Minibinder design against a bacterial glycosyltransferase

The surface that the binder covers is formed by helices and adjoining loops from two separate stretches of a bacterial glycosyltransferase. Every structure and every effect on binding described here is a computational prediction, not a measurement.

Target sequence, which may be one domain of the enzyme: MITASIVTFHTKISDLERVFACVLRSTIICKLYVIDNGSEDSIKEFVEQYPIVEYIRNINNGYGAGHNIAIKKAIENNAVYHVVLNPDIYWSGNVITELNNYLDKNDDVGQIMPKVFYPDGRLQYLCKLVPSPMDLIFKRFLPARWTENRLYKFQLRFTGYDKIMNVPYLSGCFMFFRVSALKEVGLFDERFFMYPEDIDITRRMHAKYKTIFYPFVSIVHAHAAASKTSKKMLKIHIVNMIKYFNKWGWIFDRQRRQFNRQLLKELNYN

Starting binder, 73 residues: MDEFFEVIIEVGKDSYTEEELKLIYSLWDRYEKSEDEDDFELILELFRVMFKPFPKDGLDEFVENLKKDFKRR

Predicted starting complex, target first:
């Protein structure tokens, strides 16, 4: 039994049409939860046309909190897998089926994501080291030439993104979870309204299970994070980055050092 | 004005003294006007004052680790 969830907030119907078409093409997803943090009748009327959809009107307590509503329902219904989806993604081919088959053959994998492209065909570098405060905060104040090589390494660009990788930070536009692993490591931490809830859950998962980048299927993800579009969103992101480092450590983060050292060794980075 | 700088100050506003705020804005002005983009000590001094309220595990140790990261680059 595979369930999926989409969190909407004033989302375009055309985006939902595209991702729904992709989800419905996979016959193995039996339930799609739509968590509407915008509480819009137009979203409700559209999504309820689809038999597998359950629409849930919700007060916006963040992206992770929205998906947790669906994940809790997936647990109650004894789902084996749950797929967290952004509303602005789409794909062709058998992405869900192929990722499901990989999870079925590899019971030590708790989370998996495909290769991700922009609409124009450029690769999105969504596989990353566990970030330090340098990576999320301080690089904004540094000359580009100081951070260019660090960014190349941080985003694992040297790998070419053409092989399966076990990566402690997988960005959250498409997150395919083993539900039993989620029960063990915990759901999204709801202190994070938006960003970096994906880092937080992925590094918890990585401590117990493999967290896999699977390059042999791909999706398209159209939009960047909202932090570039408003001062309010930028404040939310900065507050959440501070919460993240207060949780995990600004300086003394042994797990970050161990995960990053091990990953770079496994990927033969000098 | 750099929005990221402004938001950091806003988030920490209740934790800064008037003297710390004056110093932060003075260092920021020097940073913006500096033609030496490699003035690492100015950048570290700015970070020390601006981020003072946030790290729970120690400001001085935080700055020392930033120095080590830069030297290894």
């Amino acid at each position: 039994m595979i369930t999926a969830s989409i969190v909407t907030f004033h989302t375009k119907i055309s985006d939902l049409e595209r991702v729904f078409a992709c989800v419905l093409r996979s016959t193995i997803i039996c339930k799609l939860y739509v968590i509407d943090n915008g509480s819009e009748d137009s979203i409700k009327e559209f999504v309820e046309q689809y038999p597998i959809v359950e629409y849930i009107r919700n007060i916006n307590n963040g992206y992770g909190a929205g998906h947790n509503i669906a994940i809790k329902k997936a647990i109650e219904n004894n789902a084996v897998y749950h797929v967290v989806l952004n509303p602005d993604i789409y794909w062709s081919g058998n992405v869900i089926t192929e990722l499901n088959n990989y999870l079925d053959k590899n019971d030590d994998v708790g989370q998996i994501m495909p290769k991700v492209f922009y609409p124009d065909g450029r690769l999105q570098y969504l596989c990353k080291l566990v970030p330090s405060p340098m990576d999320l905060i301080f690089k904004r104040f540094l000359p580009a030439r100081w951070t260019e090589n660090r960014l190349y390494k941080f985003q694992l660009r040297f790998t070419g993104y053409d092989k399966i990788m076990n990566v402690p930070y997988l960005s959250g536009c498409f997150m395919f979870f083993r539900v039993s692993a989620l029960k063990e490591v915990g759901l999204f931490d709801e202190r994070f309204f938006m960003y970096p809830e994906d880092i937080d859950i992925t590094r918890r998962m990585h401590a117990k299970y493999k967290t896999i980048f699977y390059p042999f299927v791909s999706i398209v993800h159209a939009h960047a994070a909202a932090s570039k579009t408003s001062k309010k969103m930028l404040k939310i992101h900065i507050v959440n980055m501070i919460k993240y480092f207060n949780k995990w450590g600004w300086i003394f983060d042994r797990q970050r050092r161990q995960f990053n050292r091990q990953l770079l060794k496994e990927l033969n980075y000098n | 004005m750099d929005e990221f700088f402004e938001v950091i100050i806003e988030v920490g506003k209740d934790s800064y003294t008037e003297e710390e705020l004056k110093l932060i804005y003075s260092l920021w002005d020097r940073y913006e006007k500096s033609e030496d983009e490699d003035d690492f000590e100015l950048i570290l001094e700015l970070f020390r004052v601006m981020f003072k309220p946030f790290p729970k595990d120690g400001l001085d140790e935080f700055v020392e680790n930033l120095k080590k990261d830069f030297k290894r680059r």

On the target, one stretch runs from M134 to W146 and the other from K231 to F252. Both mix aliphatic, aromatic and basic side chains. The starting binder has no reliably predicted position on the target. Each round makes its changes to the best design so far, which at first is this starting sequence.

Round 1. F51Y/F62L seems, in the prediction, to hurt binding. The binder's F51, in helix 3, gains a hydroxyl, while its F62, in helix 4, trades an aromatic ring for a smaller branched side chain. Neither the starting design nor the variant settles convincingly on the target, so there are no contacts to explain the drop. Both changes are discarded.

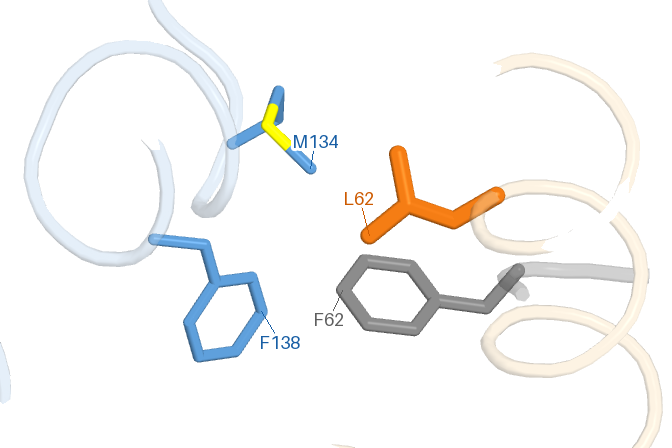
F62L near target M134 and F138, with the old binder laid onto the new pose; in the close-ups the old side chain is gray, the new one orange and the target's residues blue. Dashes in these pictures mark polar contacts in a single prediction; some don't hold up in repeat predictions, and the text doesn't count them.

Round 2. If M50W/E61W is tested, it is expected to come out behind the best design so far. The changes put tryptophans in place of a flexible methionine in binder helix 3 and an acid in helix 4. Large aromatic rings can bury a lot of surface, but only where there is room for them. The binder's placement remains uncertain, and the pair is not kept.

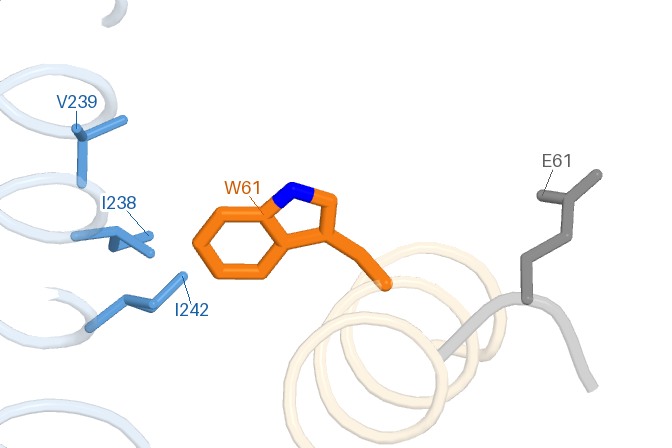
E61W with target I238, V239 and I242, the old binder laid onto the new pose.

Round 3. Predicted binding to the target under F4S/N65E is impaired. The binder loses an aromatic ring from helix 1 and gains a negative charge in helix 4. Its surface becomes more polar, which may leave less to bury against the target, but without a dependable model of the complex neither change can be blamed. The starting sequence stays.

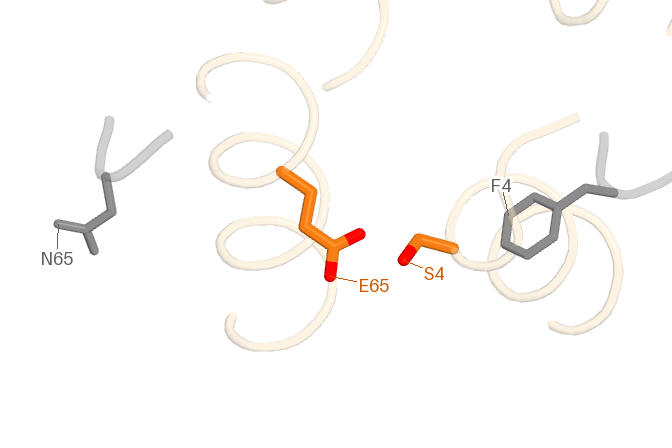
F4S and N65E, the old binder laid onto the new pose, with no target residue close enough to draw.

Round 4. F4D/D57V appears to weaken computed binding. The binder's F4 becomes an acid, and an acid in one of its loops becomes a small hydrophobic residue. Again the binder finds no definite position. Both polar replacements for F4 have now done worse, hinting that the ring is useful, although each came with a second change. This pair is also dropped.

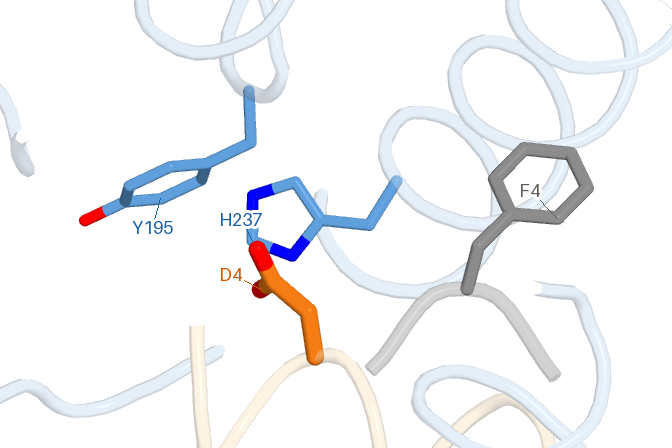
F4D with target Y195 and H237, the old binder laid onto the new pose.

Round 5. F47Y/F54M is predicted to fall behind the best design so far. Both positions lie in binder helix 3, where one ring gains a hydroxyl and the other gives way to a flexible sulfur-containing chain. The complex is too uncertain before and after to show why this does worse. Both phenylalanines stay.

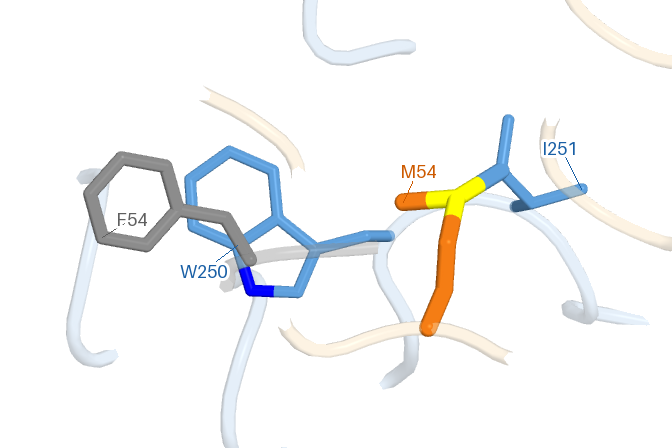
F54M with target W250 and I251, the old binder laid onto the new pose.

Round 6. Modelled binding under F47W/F62Y is improved. The binder now takes up a credible position, with W47 in helix 3 resting against target F138. Y62, in helix 4, makes no consistent contact with the target at this stage. The broad indole of tryptophan is a plausible partner for an exposed phenylalanine, which makes W47 the easier explanation, but the two changes are not tested apart. Both are carried forward.

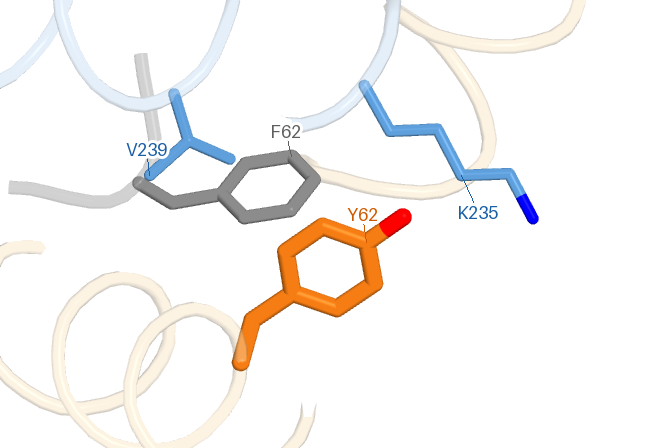
F62Y with target K235 and V239, the old binder laid onto the new pose.

Round 7. M50G/F54L looks very damaging to predicted binding. In the best design so far, these helix 3 residues reach both stretches of the site: binder M50 lies against target F141, and binder F54 against target I242 and W250. The variant loses its defined placement altogether. Glycine removes the side chain that meets F141 and tends to destabilize a helix, while leucine lacks the flat face that phenylalanine offers W250. Either could account for the loss, and neither is kept.

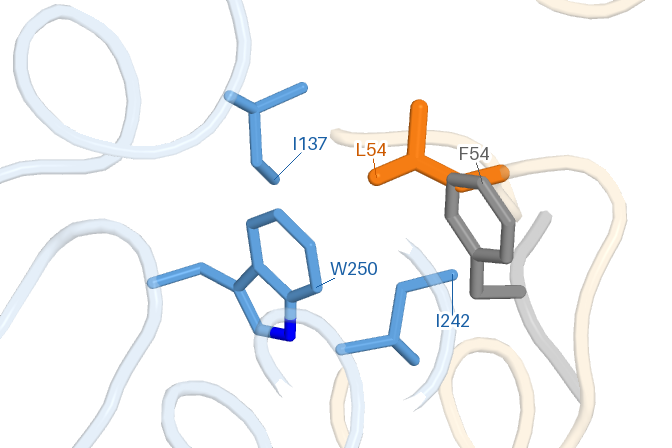
F54L with target I137, I242 and W250.

Round 8. On testing, K56P/D69E would be expected to finish far behind the best design so far. Binder K56, in the loop after helix 3, touches target N246, whereas D69 in helix 4 has no regular partner on the target. With the changes, the binder can no longer be placed reliably. Proline removes the long lysine side chain and, directly after P55, restricts the backbone further, so a distorted loop is a reasonable guess. The variant is set aside.

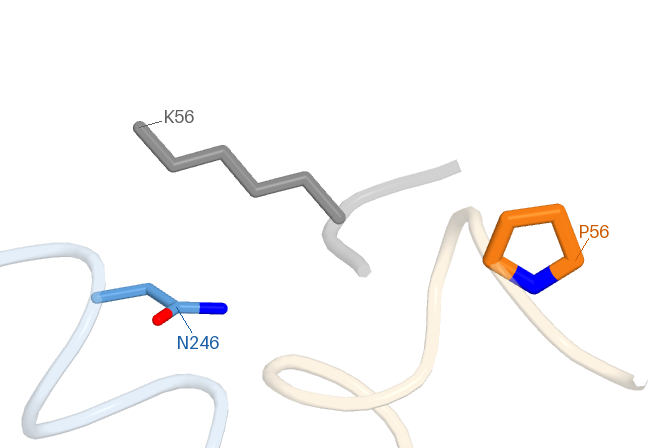
K56P with target N246, the variant laid onto the earlier design's pose.

Round 9. Computed binding under P55V/D69E is greatly improved. Binder P55 has no lasting contact with the target, but valine at this loop position nestles against target W250 and I251. The backbone of binder F54 also gains a hydrogen bond to W250. Removing proline may let the loop adjust while supplying a compact hydrophobic group for these nonpolar neighbours. E69 stays away from the interface. Since D69E appears in both this round and round 8, the opposite outcomes probably come from the loop changes. P55V and D69E are both carried forward.

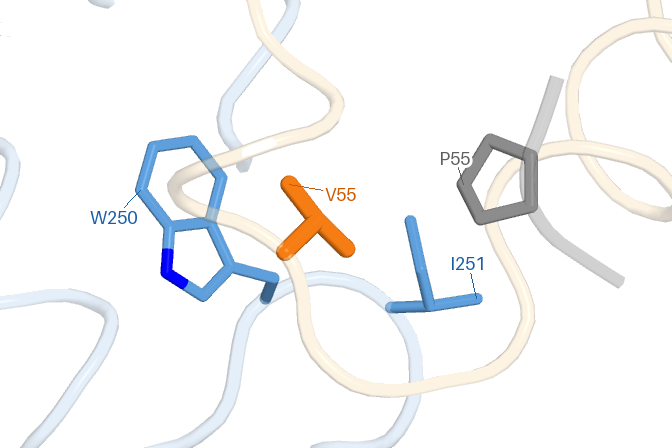
P55V with target W250 and I251, the old binder laid onto the new pose.

Round 10. I8R/D38E seems to do severe harm to modelled binding. Beforehand, binder I8 in helix 1 sits against target I238. Binder D38 in helix 3 forms a salt bridge with target R145, and both hydrogen-bonds to and leans on W146. Afterwards no trustworthy arrangement remains. Arginine puts a charge into a hydrophobic contact, which is likely to be costly. Glutamate keeps the charge of aspartate, though its extra length could upset the polar geometry. Both changes are discarded.

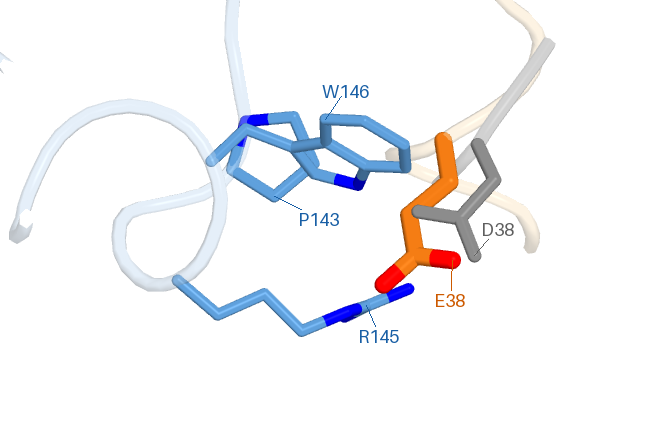
D38E with target P143, R145 and W146, the variant laid onto the earlier design's pose.

Round 11. If E32Q/D39G is tested, it should by prediction come out far ahead of the best design so far. Position 32, in binder helix 2, has no persistent target contact before or after. Position 39, in helix 3, goes from none to just grazing target W146. The larger differences lie elsewhere: binder F5 and F51 now meet target F141, while binder D38 loses its salt bridge to R145 and its contacts with W146.

Removing two negative charges and introducing a flexible glycine may let the binder reseat around F141, although the changed residues' own contacts do not explain the gain. The D38 interactions appear dispensable, which makes I8R the likelier cause of the loss in round 10. Both changes are carried forward.

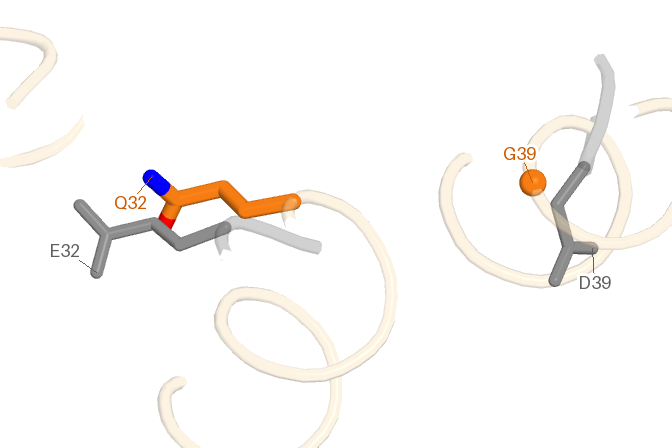
D39G and E32Q, with no target residue close enough to draw.

Round 12. Predicted binding under I43N/L59I is badly impaired. Binder I43, in helix 3, touches target F141 and L142, but asparagine reaches only L142. Position 59, in helix 4, only brushes target I251 with either side chain. Binder W47 loses target M134 and L142, and binder F5 loses F141. New contacts from binder D2 to F141, F40 to L142 and F51 to W250 apparently do not compensate. A polar amide probably fits this hydrophobic spot poorly and shifts its neighbours. The pair is not kept.

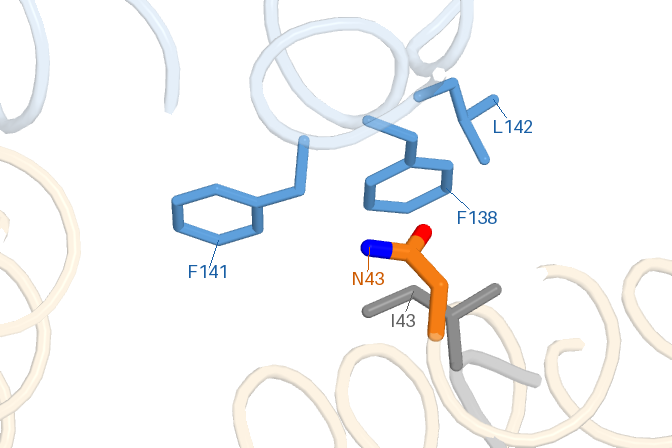
I43N with target F138, F141 and L142.

Round 13. M50L/F70L seems to make little difference to computed binding. Leucine at binder position 50 meets target F141 just as methionine does, suggesting that either medium-sized hydrophobic side chain can serve. Position 70, in helix 4, remains off the interface. Binder E3 and E10 pick up contacts with target K231 and K235, respectively, with no evident benefit. The best design so far is unchanged.

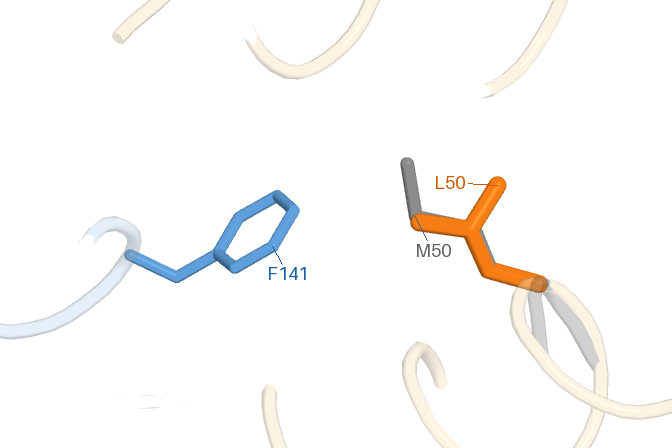
M50L with target F141.

Round 14. E35Q/I43F is expected to land well behind the best design so far, by a large margin. Binder loop position 35 does not engage the target in either form. Phenylalanine at 43 keeps the contacts with target F141 and L142 and adds F138, and binder F40 and F51 gain L142 and W250, respectively. However, binder W47 loses M134 and F141, and F5 loses F141. The larger ring may crowd out its neighbours. Together with round 12, this suggests that position 43 needs the size and shape of isoleucine as well as its hydrophobicity, though neither replacement is tested alone. Both changes are dropped.

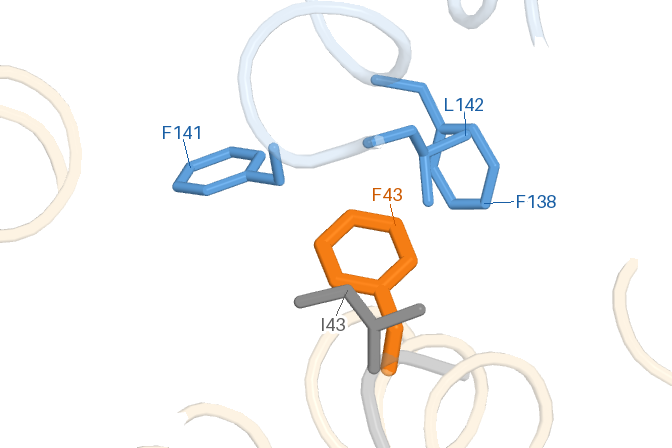
I43F with target F138, F141 and L142.

Round 15. Modelled binding under M50L/K67R is essentially preserved. Binder L50 again keeps the contact with target F141. Position 67, in helix 4, retains its positive charge and has no stable target contact as lysine or arginine. The result agrees with round 13 that leucine can stand in for methionine, but the variant offers no clear advantage and is not adopted.

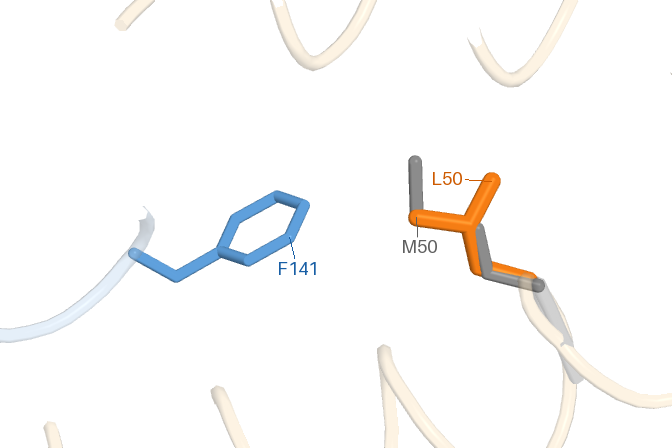
M50L beside target F141.

The overall best is the design from round 11, which carries E32Q/D39G/F47W/P55V/F62Y/D69E. It is predicted to bind far better than the start, and its interface is modelled with confidence.

Final sequence: MDEFFEVIIEVGKDSYTEEELKLIYSLWDRYQKSEDEDGFELILELWRVMFKPFVKDGLDEYVENLKKEFKRR

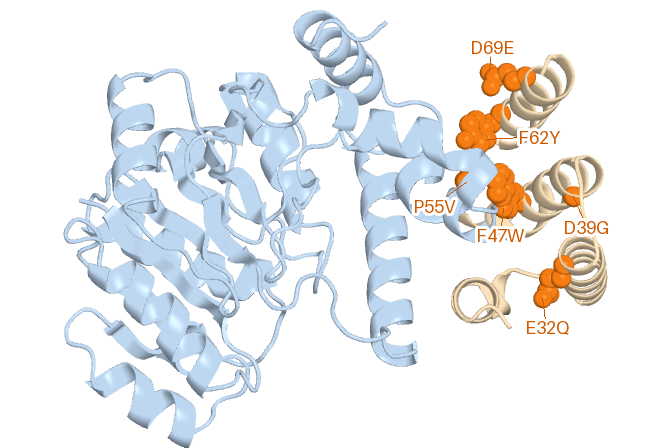
The whole final complex, with the target pale blue, the binder pale orange and the side chains that differ from the start as orange spheres.

The predictions favor a broad hydrophobic face centred on target F141. In the final model, binder F4, F5 and I8 from helix 1, W28 and Y31 from helix 2, and I43, W47, M50 and F51 from helix 3 surround it, and Y31 hydrogen-bonds to its backbone. The preferred side chains are tryptophan at 47, spanning target M134, F138, F141 and L142, isoleucine at 43, and methionine or leucine at 50.

On the other stretch, the models favor nonpolar residues at binder positions 4, 7, 8 and 11 along the target helix bearing L234, I238 and V239, with a salt bridge from binder E10 to target K235. They also favor phenylalanine at 54 against target I242 and W250, and valine at 55 against W250 and I251. Binder Y62 ends up touching target F138 and I251.

Because the changes came in pairs, the cautions are inferences. The predictions argue against polar or charged residues at binder positions 4, 8 and 43, extra bulk at 43, glycine or tryptophan at 50, loss of the ring at 54, and proline at 55 or 56. They favor keeping the close hydrophobic fit around target F141, even at the cost of a salt bridge at the rim.